Mutating a minibinder against H-NS from Pandoraea anhela

The target is the histone-like nucleoid-structuring protein H-NS of Pandoraea anhela, or possibly one domain of it.

Target sequence: MDTYKDLIEKKFELDKAIESARREEIQQAIAKILVVMDELKIEPEDLGFRRAGGGKSRVQYRDPDSGKTWCGIGRTPKWIKGKPREQFRVR

Starting binder sequence: SPGDTGAQRRMKRMLRRIIRFLRRFKRDAEKVEARLVAQAKSKRGVARIRSLAKELFDAPDTLIRIAKIDLAQ

Here is the predicted structure of the unmutated complex.
């Protein structure tokens, strides 16, 4: 027969295990979402998240020769095509 | 809800917002899946896209289930 003290200790350990399991399940779900989004090349904007211009700097590219710019969305401009994009990144 | 503290009401509002967000996330992900399937050039490509999309949908469902358990507390 469990004493009052035994039951309180068991409750404490169970509560701790429940919180640990909850955290683990949440972390695994988030990690899975991020991995699949990366594999499918899904950006947050593709899923209806707020556009970067509303709270964060937009990724933008600039041709230093012509001064033309590109926001990174849509058809790739000819001045970037075939070259690493990072050499044109603004900032 | 009667009987809830102010902190409990704030937590429950946050959980309901999270559930609405995750449901919207699933709907938007379905649109992305449909677009990728339409662009796929092979039956194997379609199968891969659908498998990855299923993993993507299962994760929000897990989070919604956890949030509903927390709401019931």
């Amino acid at each position: 027969m469990d004493t009052y003290k035994d039951l309180i200790e068991k409750k404490f350990e169970l509560d701790k295990a429940i919180e640990s399991a909850r955290r683990e399940e949440i972390q695994q779900a988030i990690a899975k979402i991020l991995v699949v989004m990366d594999e499918l090349k899904i950006e947050p904007e593709d899923l209806g998240f707020r556009r970067a211009g509303g709270g964060k700097s937009r990724v933008q590219y600039r041709d230093p020769d012509s001064g033309k710019t590109w926001c990174g969305i849509g058809r790739t401009p000819k001045w970037i095509k075939g070259k690493p994009r990072e050499q044109f990144r603004v900032r | 809800s009667p009987g809830d503290t102010g902190a409990q009401r704030r937590m429950k509002r946050m959980l309901r917002r999270i559930i609405r967000f995750l449901r919207r996330f699933k709907r938007d992900a379905e649109k992305v899946e449909a677009r990728l399937v339409a662009q796929a050039k092979s039956k194997r490509g379609v199968a891969r896209i659908r498998s990855l999309a299923k993993e993507l949908f299962d994760a929000p469902d897990t989070l919604i289930r956890i949030a509903k358990i927390d709401l019931a507390q």

Every structure here is computed, and every statement about binding is inferred from those models, not measured.

Round 1. D28A trims an acidic side chain in the binder's first helix to a methyl group. The starting design, which serves as the first reference, has no reliable placement on the target, so Asp28 has no partners to assign. The D28A variant's predicted binding parallels that of the reference. It also lacks a reliable placement, leaving no contacts to interpret, and the mutation is not kept.

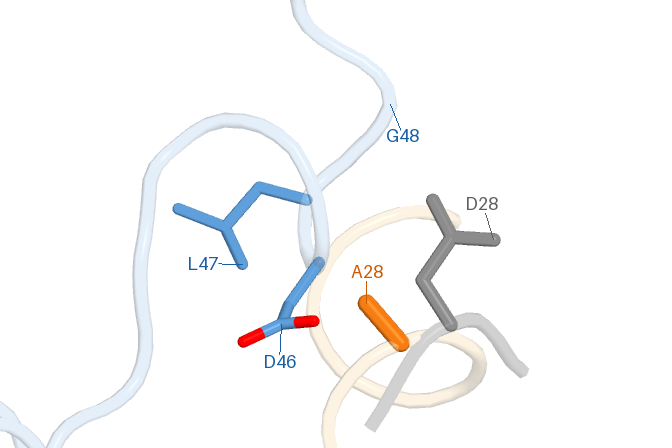
D28A near the target's Asp46, Leu47 and Gly48, with the old side chain in gray, the new one in orange and target residues in blue. Throughout, dashed lines are the polar contacts of just the one model drawn; the description keeps to bonds found in a majority of the models.

Round 2. F21M+I66L swaps an aromatic ring in the first helix for a flexible chain, and moves a side-chain branch in the second helix. Neither Phe21 nor Ile66 has known partners in the reference. The binder with F21M+I66L should bind the target less avidly than the reference. The model still cannot place it with confidence, and the loss cannot be assigned to either mutation. Both are dropped.

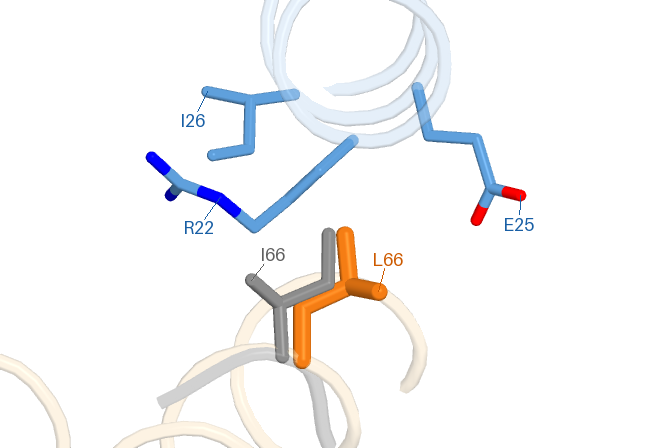
I66L, shown with the target's Arg22, Glu25 and Ile26.

Round 3. L56V shortens a hydrophobic residue in the second helix, where Leu56 likewise has no defined contacts. With L56V in place, the target is predicted to be engaged worse than by the reference. The binding mode remains uncertain. Valine has less reach than leucine and suits a helix less well, and either might matter, but there are no contacts to check this against. Leu56 stays.

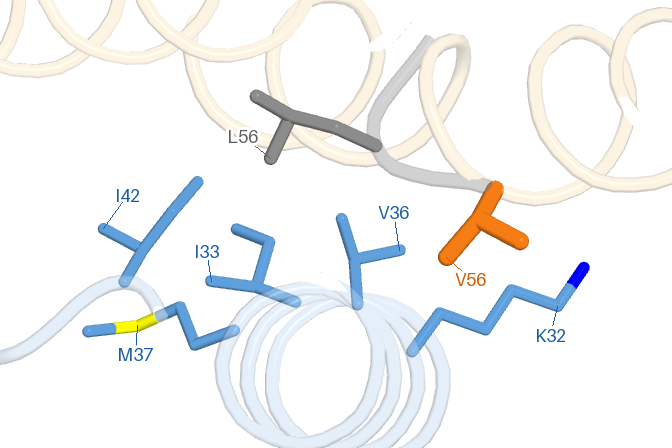
L56V, shown with the target's Lys32, Ile33, Val36, Met37 and Ile42.

Round 4. F25M replaces Phe25 in the first helix, another residue without assignable partners. Probably, F25M leaves the binder binding the target far more tightly. A well-defined complex appears for the first time, with Met25 resting against the target's Leu47 and Phe49. Methionine is hydrophobic but slender and flexible, so it may fit this patch where a rigid ring cannot, letting the rest of the binder settle. The F25M design becomes the reference.

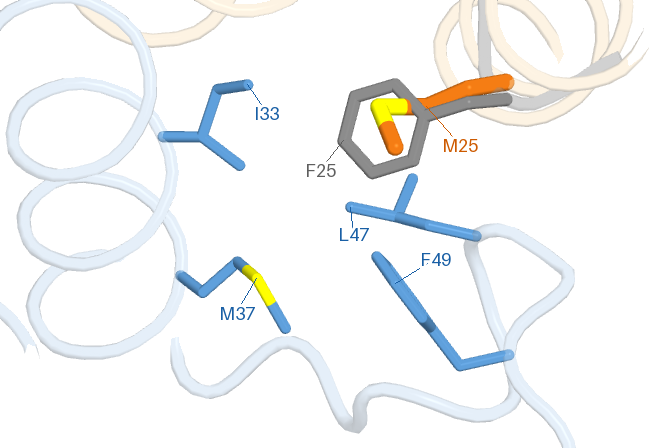
F25M, shown with the target's Ile33, Met37, Leu47 and Phe49.

Round 5. D4L makes a charged residue hydrophobic in the loop at the binder's N-terminus, where Asp4 has no lasting contact with the target. The D4L variant's predicted binding underperforms that of the reference. Leu4 finds no partner either, so the contacts do not explain the decline. An exposed loop generally accommodates aspartate better than leucine, which may be relevant. The mutation is discarded.

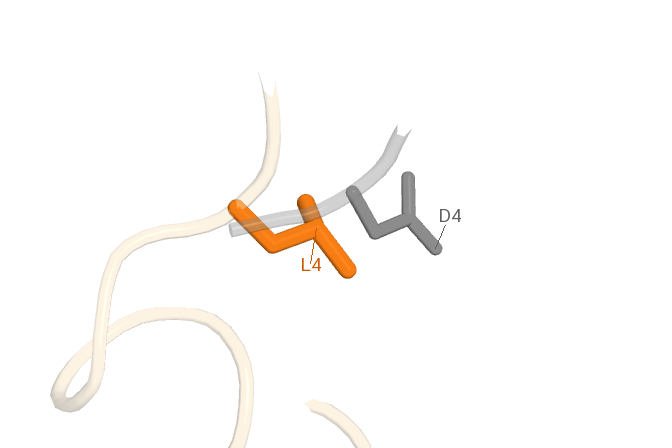
D4L, with no target residue close enough to be drawn.

Round 6. L56M puts a longer, unbranched side chain in place of Leu56, which now lies against Ile33 and Val36 on the target's helix. The binder with L56M should bind the target far less avidly than the reference. Met56 keeps both partners and also reaches the target's Ile42, while the binder's Glu55 loses touch with Val36. These modest shifts do not account for so large a drop, though they do show that an added hydrophobic contact need not mean a better design. The reference remains F25M.

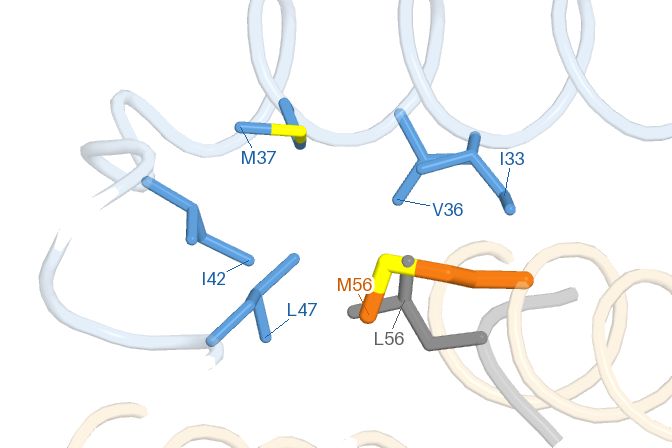
L56M, shown with the target's Ile33, Val36, Met37, Ile42 and Leu47.

Round 7. L36K introduces a positive charge in the first helix, where Leu36 leans on the target's Leu40 and Ile42. With L36K in place, the target is predicted to be engaged about as well as by the reference. Lys36 gives up those hydrophobic contacts and forms a hydrogen bond to the backbone of Leu40. The position seems to lie at the rim of the interface, where one interaction can stand in for the other. The mutation is not carried forward.

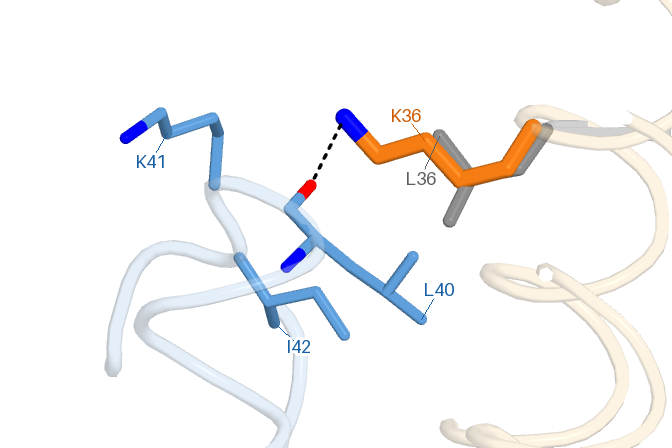
L36K, shown with the target's Leu40, Lys41 and Ile42.

Round 8. K31R+E55Q exchanges one basic residue for another in the first helix and removes a negative charge from the second. Lys31 has no regular partner on the target, and Glu55 touches the target's Val36. Probably, K31R+E55Q leaves the binder binding the target far less tightly. Arg31 also stays clear of the target, Gln55 touches Lys32 as well as Val36, and the binder's Ile66 gains contact with Arg22. Nothing here explains the size of the loss, and this round cannot separate the two mutations. Neither is kept.

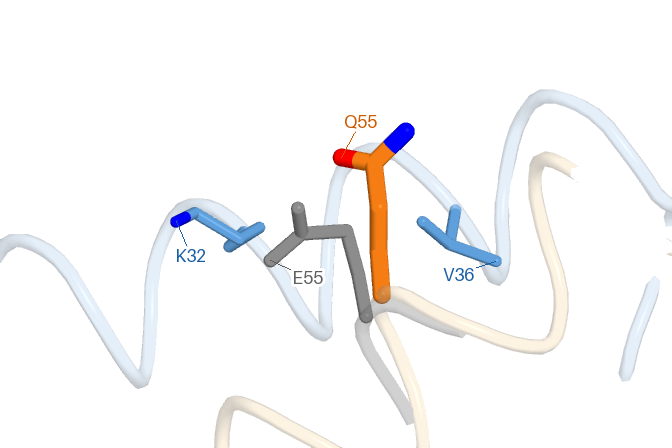
E55Q, shown with the target's Lys32 and Val36.

Round 9. F21L+R65V changes a residue in each helix. Phe21 lies against Gly48 and Phe49 in a loop of the target, while Arg65 makes no consistent contact. The F21L+R65V variant's predicted binding underperforms that of the reference by a wide margin, and the model no longer finds a dependable complex. Removing the ring could weaken the hold on that loop, or valine could unsettle the second helix, but neither mutation is tested alone. Both are dropped.

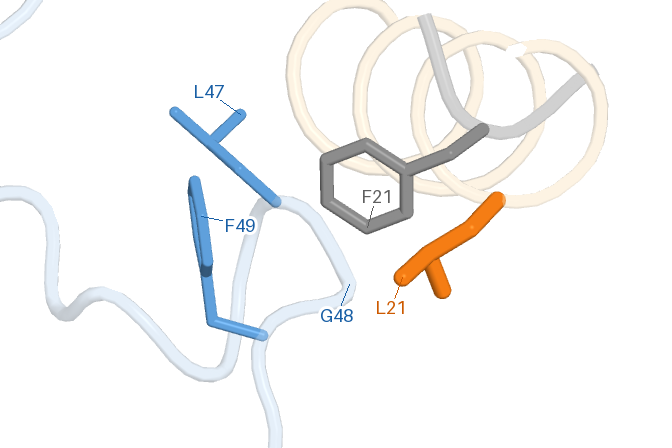
F21L, with the variant laid onto the earlier design's pose beside the target's Leu47, Gly48 and Phe49.

Round 10. D28G+L36K alters two positions in the first helix. Asp28 touches the target's Leu47, and Leu36 touches Leu40 and Ile42. The binder with D28G+L36K should bind the target far less avidly than the reference. Again the placement becomes unreliable. L36K alone is tolerated in round 7, which points to Gly28 or to the combination. Glycine makes a helix more flexible, and that may be costly when the same helix also loses a hydrophobic contact. The pair is not kept.

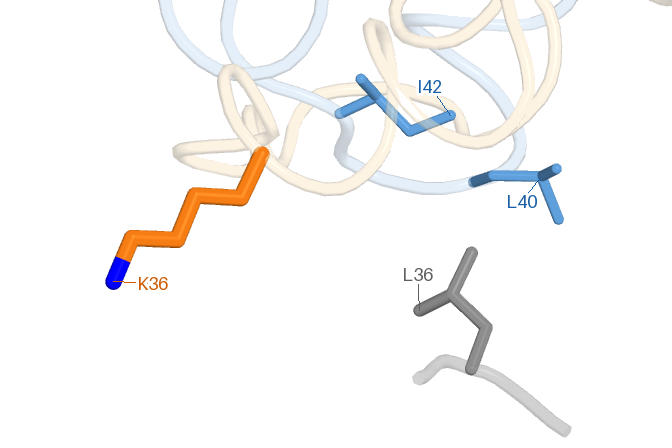
L36K, with the variant laid onto the earlier design's pose beside the target's Leu40 and Ile42.

Round 11. D28G+E55Q removes two acidic side chains, that of Asp28 beside the target's Leu47 and that of Glu55 beside Val36. With D28G+E55Q in place, the target is predicted to be engaged about as well as by the reference. Gly28 only grazes Asp46 and Leu47, while Gln55 lies along Lys32 and hydrogen-bonds to it. The binder's Arg24 now touches Phe49 and hydrogen-bonds to the Gly48 backbone, and Met25 trades Leu47 for Ile33. Meanwhile Phe21 leaves Gly48 and Leu36 leaves Ile42. These gains and losses appear to cancel. Each mutation has appeared in a much poorer variant, so their effects seem to depend on what accompanies them. The reference is unchanged.

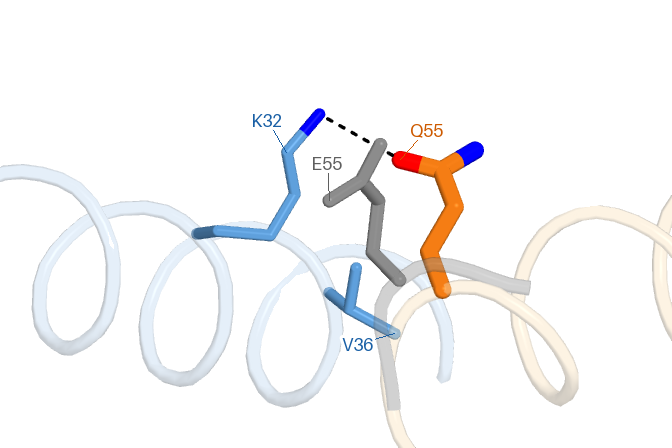
E55Q, shown with the target's Lys32 and Val36.

Round 12. L56M+P60L changes two residues about one turn apart in the second helix. Leu56 contacts the target's Ile33 and Val36, and Pro60 contacts Ile33. Probably, L56M+P60L leaves the binder binding the target more tightly. Met56 and Leu60 keep the same partners. Nearby, Glu55 moves from Val36 to form a salt bridge with Lys32, and Ala59 also meets Lys32, while Leu36 loses Ile42. Since L56M alone fares badly in round 6, adding P60L is what reverses the result. Leucine restores the backbone hydrogen-bond donor that proline lacks, and may let the helix sit more evenly along the target. Whether Met56 itself helps here is unknown. Both mutations join F25M in the new reference.

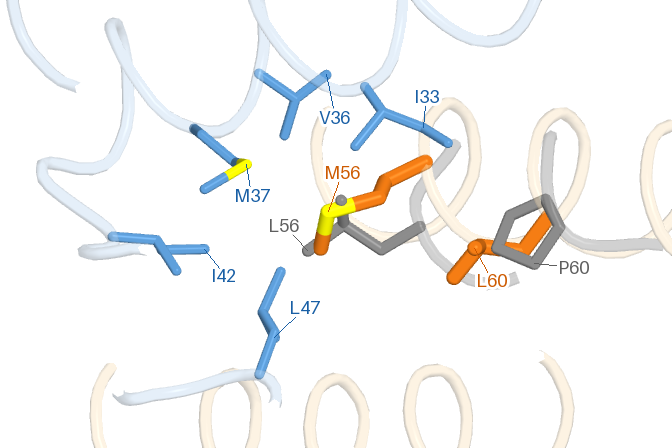
L56M+P60L, shown with the target's Ile33, Val36, Met37, Ile42 and Leu47.

Round 13. F21M+K43G replaces Phe21, which rests on the target's Phe49, and Lys43, a second-helix residue with no persistent partner. The F21M+K43G variant's predicted binding parallels that of the reference. Met21 only brushes Phe49, Gly43 makes no lasting contact, and Met25 loses Leu47. The contact between the two rings seems dispensable in this design, perhaps because the second helix now holds better. Neither mutation is kept.

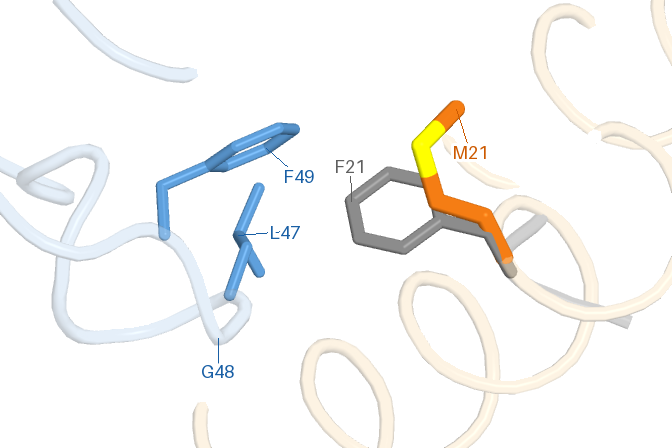
F21M, shown with the target's Leu47, Gly48 and Phe49.

Round 14. E55Q, on its own, neutralizes Glu55, which lies along the target's Lys32 and forms a salt bridge with it. The binder with E55Q should bind the target about as avidly as the reference. Gln55 stays against Lys32 and makes a hydrogen bond in place of the salt bridge. The charge seems to add little, as is common for ion pairs exposed to water. Glu55 is retained.

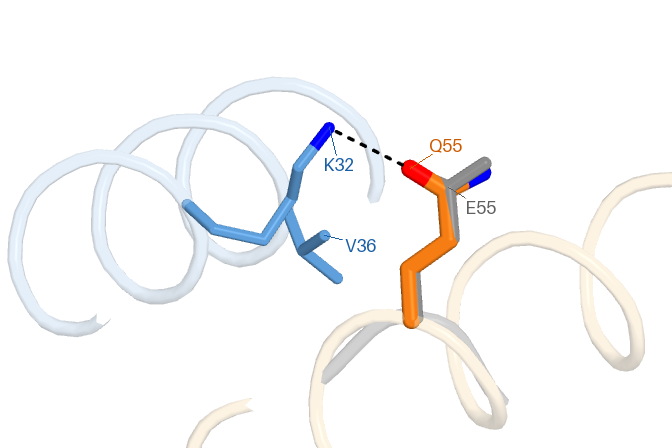
E55Q, shown with the target's Lys32 and Val36.

Round 15. R48K+E55S changes two charged residues in the second helix. Arg48 forms a salt bridge with the target's Glu39 and a hydrogen bond to its backbone, and Glu55 pairs with Lys32. With R48K+E55S in place, the target is predicted to be engaged about as well as by the reference. Lys48 has no stable contact, and Ser55 only skims Lys32 and Val36. Losing these polar links at no clear cost suggests that the hydrophobic contacts do most of the work. The mutations are not adopted.

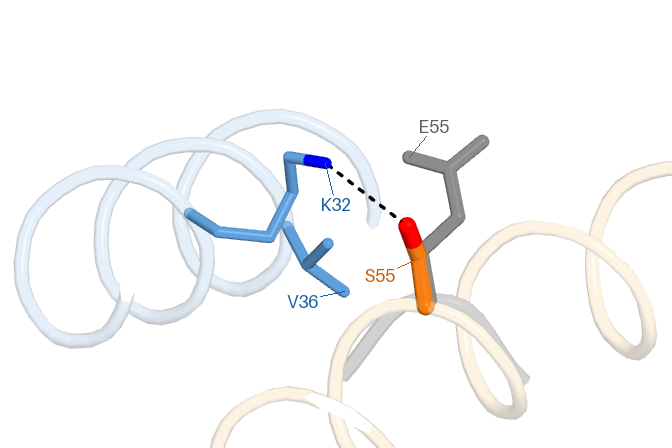
E55S, shown with the target's Lys32 and Val36.

Round 16. L36K returns on the current reference, in which Leu36 touches only the target's Leu40. Probably, L36K leaves the binder binding the target just as tightly. Lys36 again hydrogen-bonds to the Leu40 backbone, and the binder's Met56 extends to Ile42. This agrees with round 7 and supports a rim position open to either chemistry. Leu36 stays.

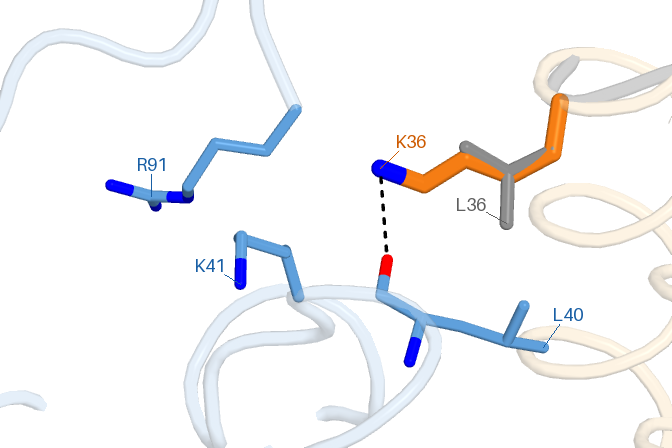
L36K, with the old binder laid onto the new pose beside the target's Leu40, Lys41 and Arg91.

Round 17. F21V+T62S shrinks a side chain in each helix. Phe21 contacts the target's Phe49, and Thr62 just reaches Ala29. The F21V+T62S variant's predicted binding parallels that of the reference. Val21 keeps only a glancing contact with Phe49, and Ser62 has no regular partner. As in round 13, this reference appears able to spare the ring at position 21, and the methyl group of Thr62 seems similarly unimportant. Neither mutation is carried forward.

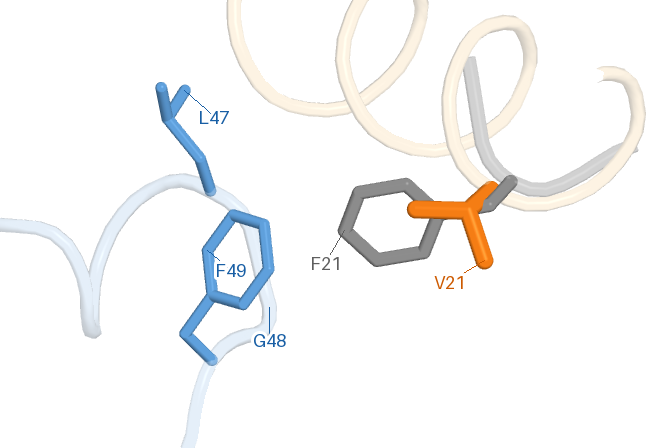
F21V, shown with the target's Leu47, Gly48 and Phe49.

Round 18. M56Y places a large ring with a hydroxyl group where Met56 meets the target's Ile33 and Val36. The binder with M56Y should bind the target far less avidly than the reference. Tyr56 keeps both partners and adds Met37. In the first helix, however, Met25 loses Leu47 and Arg35 loses its salt bridge with Asp46. The rigid ring may be too bulky for this site, pushing the first helix away from the target. The mutation is discarded.

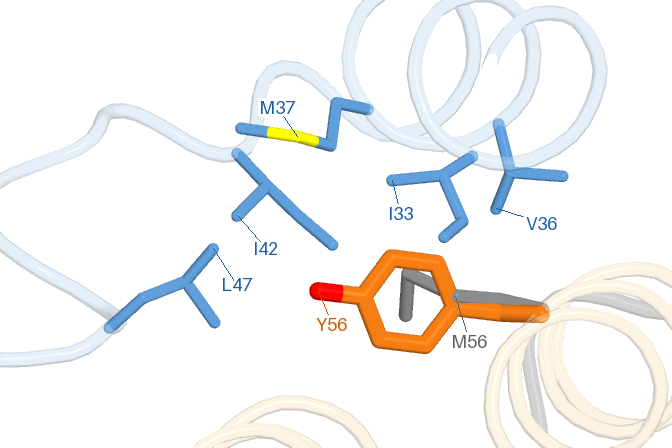
M56Y, shown with the target's Ile33, Val36, Met37, Ile42 and Leu47.

The best design overall is the one from round 12, carrying F25M+L56M+P60L. It has a confidently modelled interface and is predicted to bind far better than the starting design.

Final binder sequence: SPGDTGAQRRMKRMLRRIIRFLRRMKRDAEKVEARLVAQAKSKRGVARIRSLAKEMFDALDTLIRIAKIDLAQ

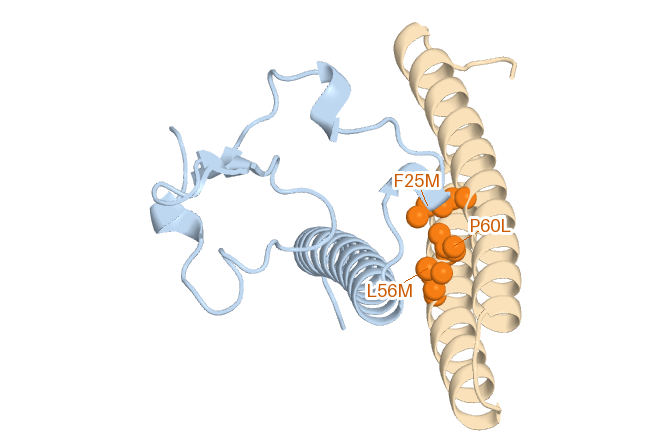
The whole final complex, with the target in pale blue, the binder in pale orange and the side chains that differ from the start as orange spheres.

The predictions favor a binder that covers two neighboring hydrophobic surfaces. Along the target's helix, the binder's second helix sets Leu52 against Val36 and Leu40, Met56 against Ile33 and Val36, Ala59 and Leu60 against Ile33, and Leu63 and Ile66 against Ile26. The first helix covers the stretch that follows, with Val32 on Ile42 and Met25 on Leu47 and Phe49. Val32, Leu52, Ala59 and Leu63 are never mutated, so their roles rest on the model alone.

The clearest predicted preferences are a flexible methionine over phenylalanine at binder position 25, and leucine over proline at 60 when Met56 is present. Position 56 appears to need a medium-sized, nonaromatic hydrophobic side chain matched to its neighbors. The periphery is more forgiving: in the final design, position 21 tolerates methionine or valine, 36 takes leucine or lysine, and the salt bridges from Arg48 and Glu55 can be spared. Those from Arg35 to the target's Asp46 and from Asp70 to its Arg22 are not tested directly.

The predictions argue against tyrosine or valine at position 56, Met56 alongside Pro60, and leucine in the N-terminal loop at position 4. They also disfavor D28G+L36K, K31R+E55Q and F21L+R65V in the design where these are tried, and F21M+I66L in the starting one, so a mutation tolerated in one setting needs checking again in the next.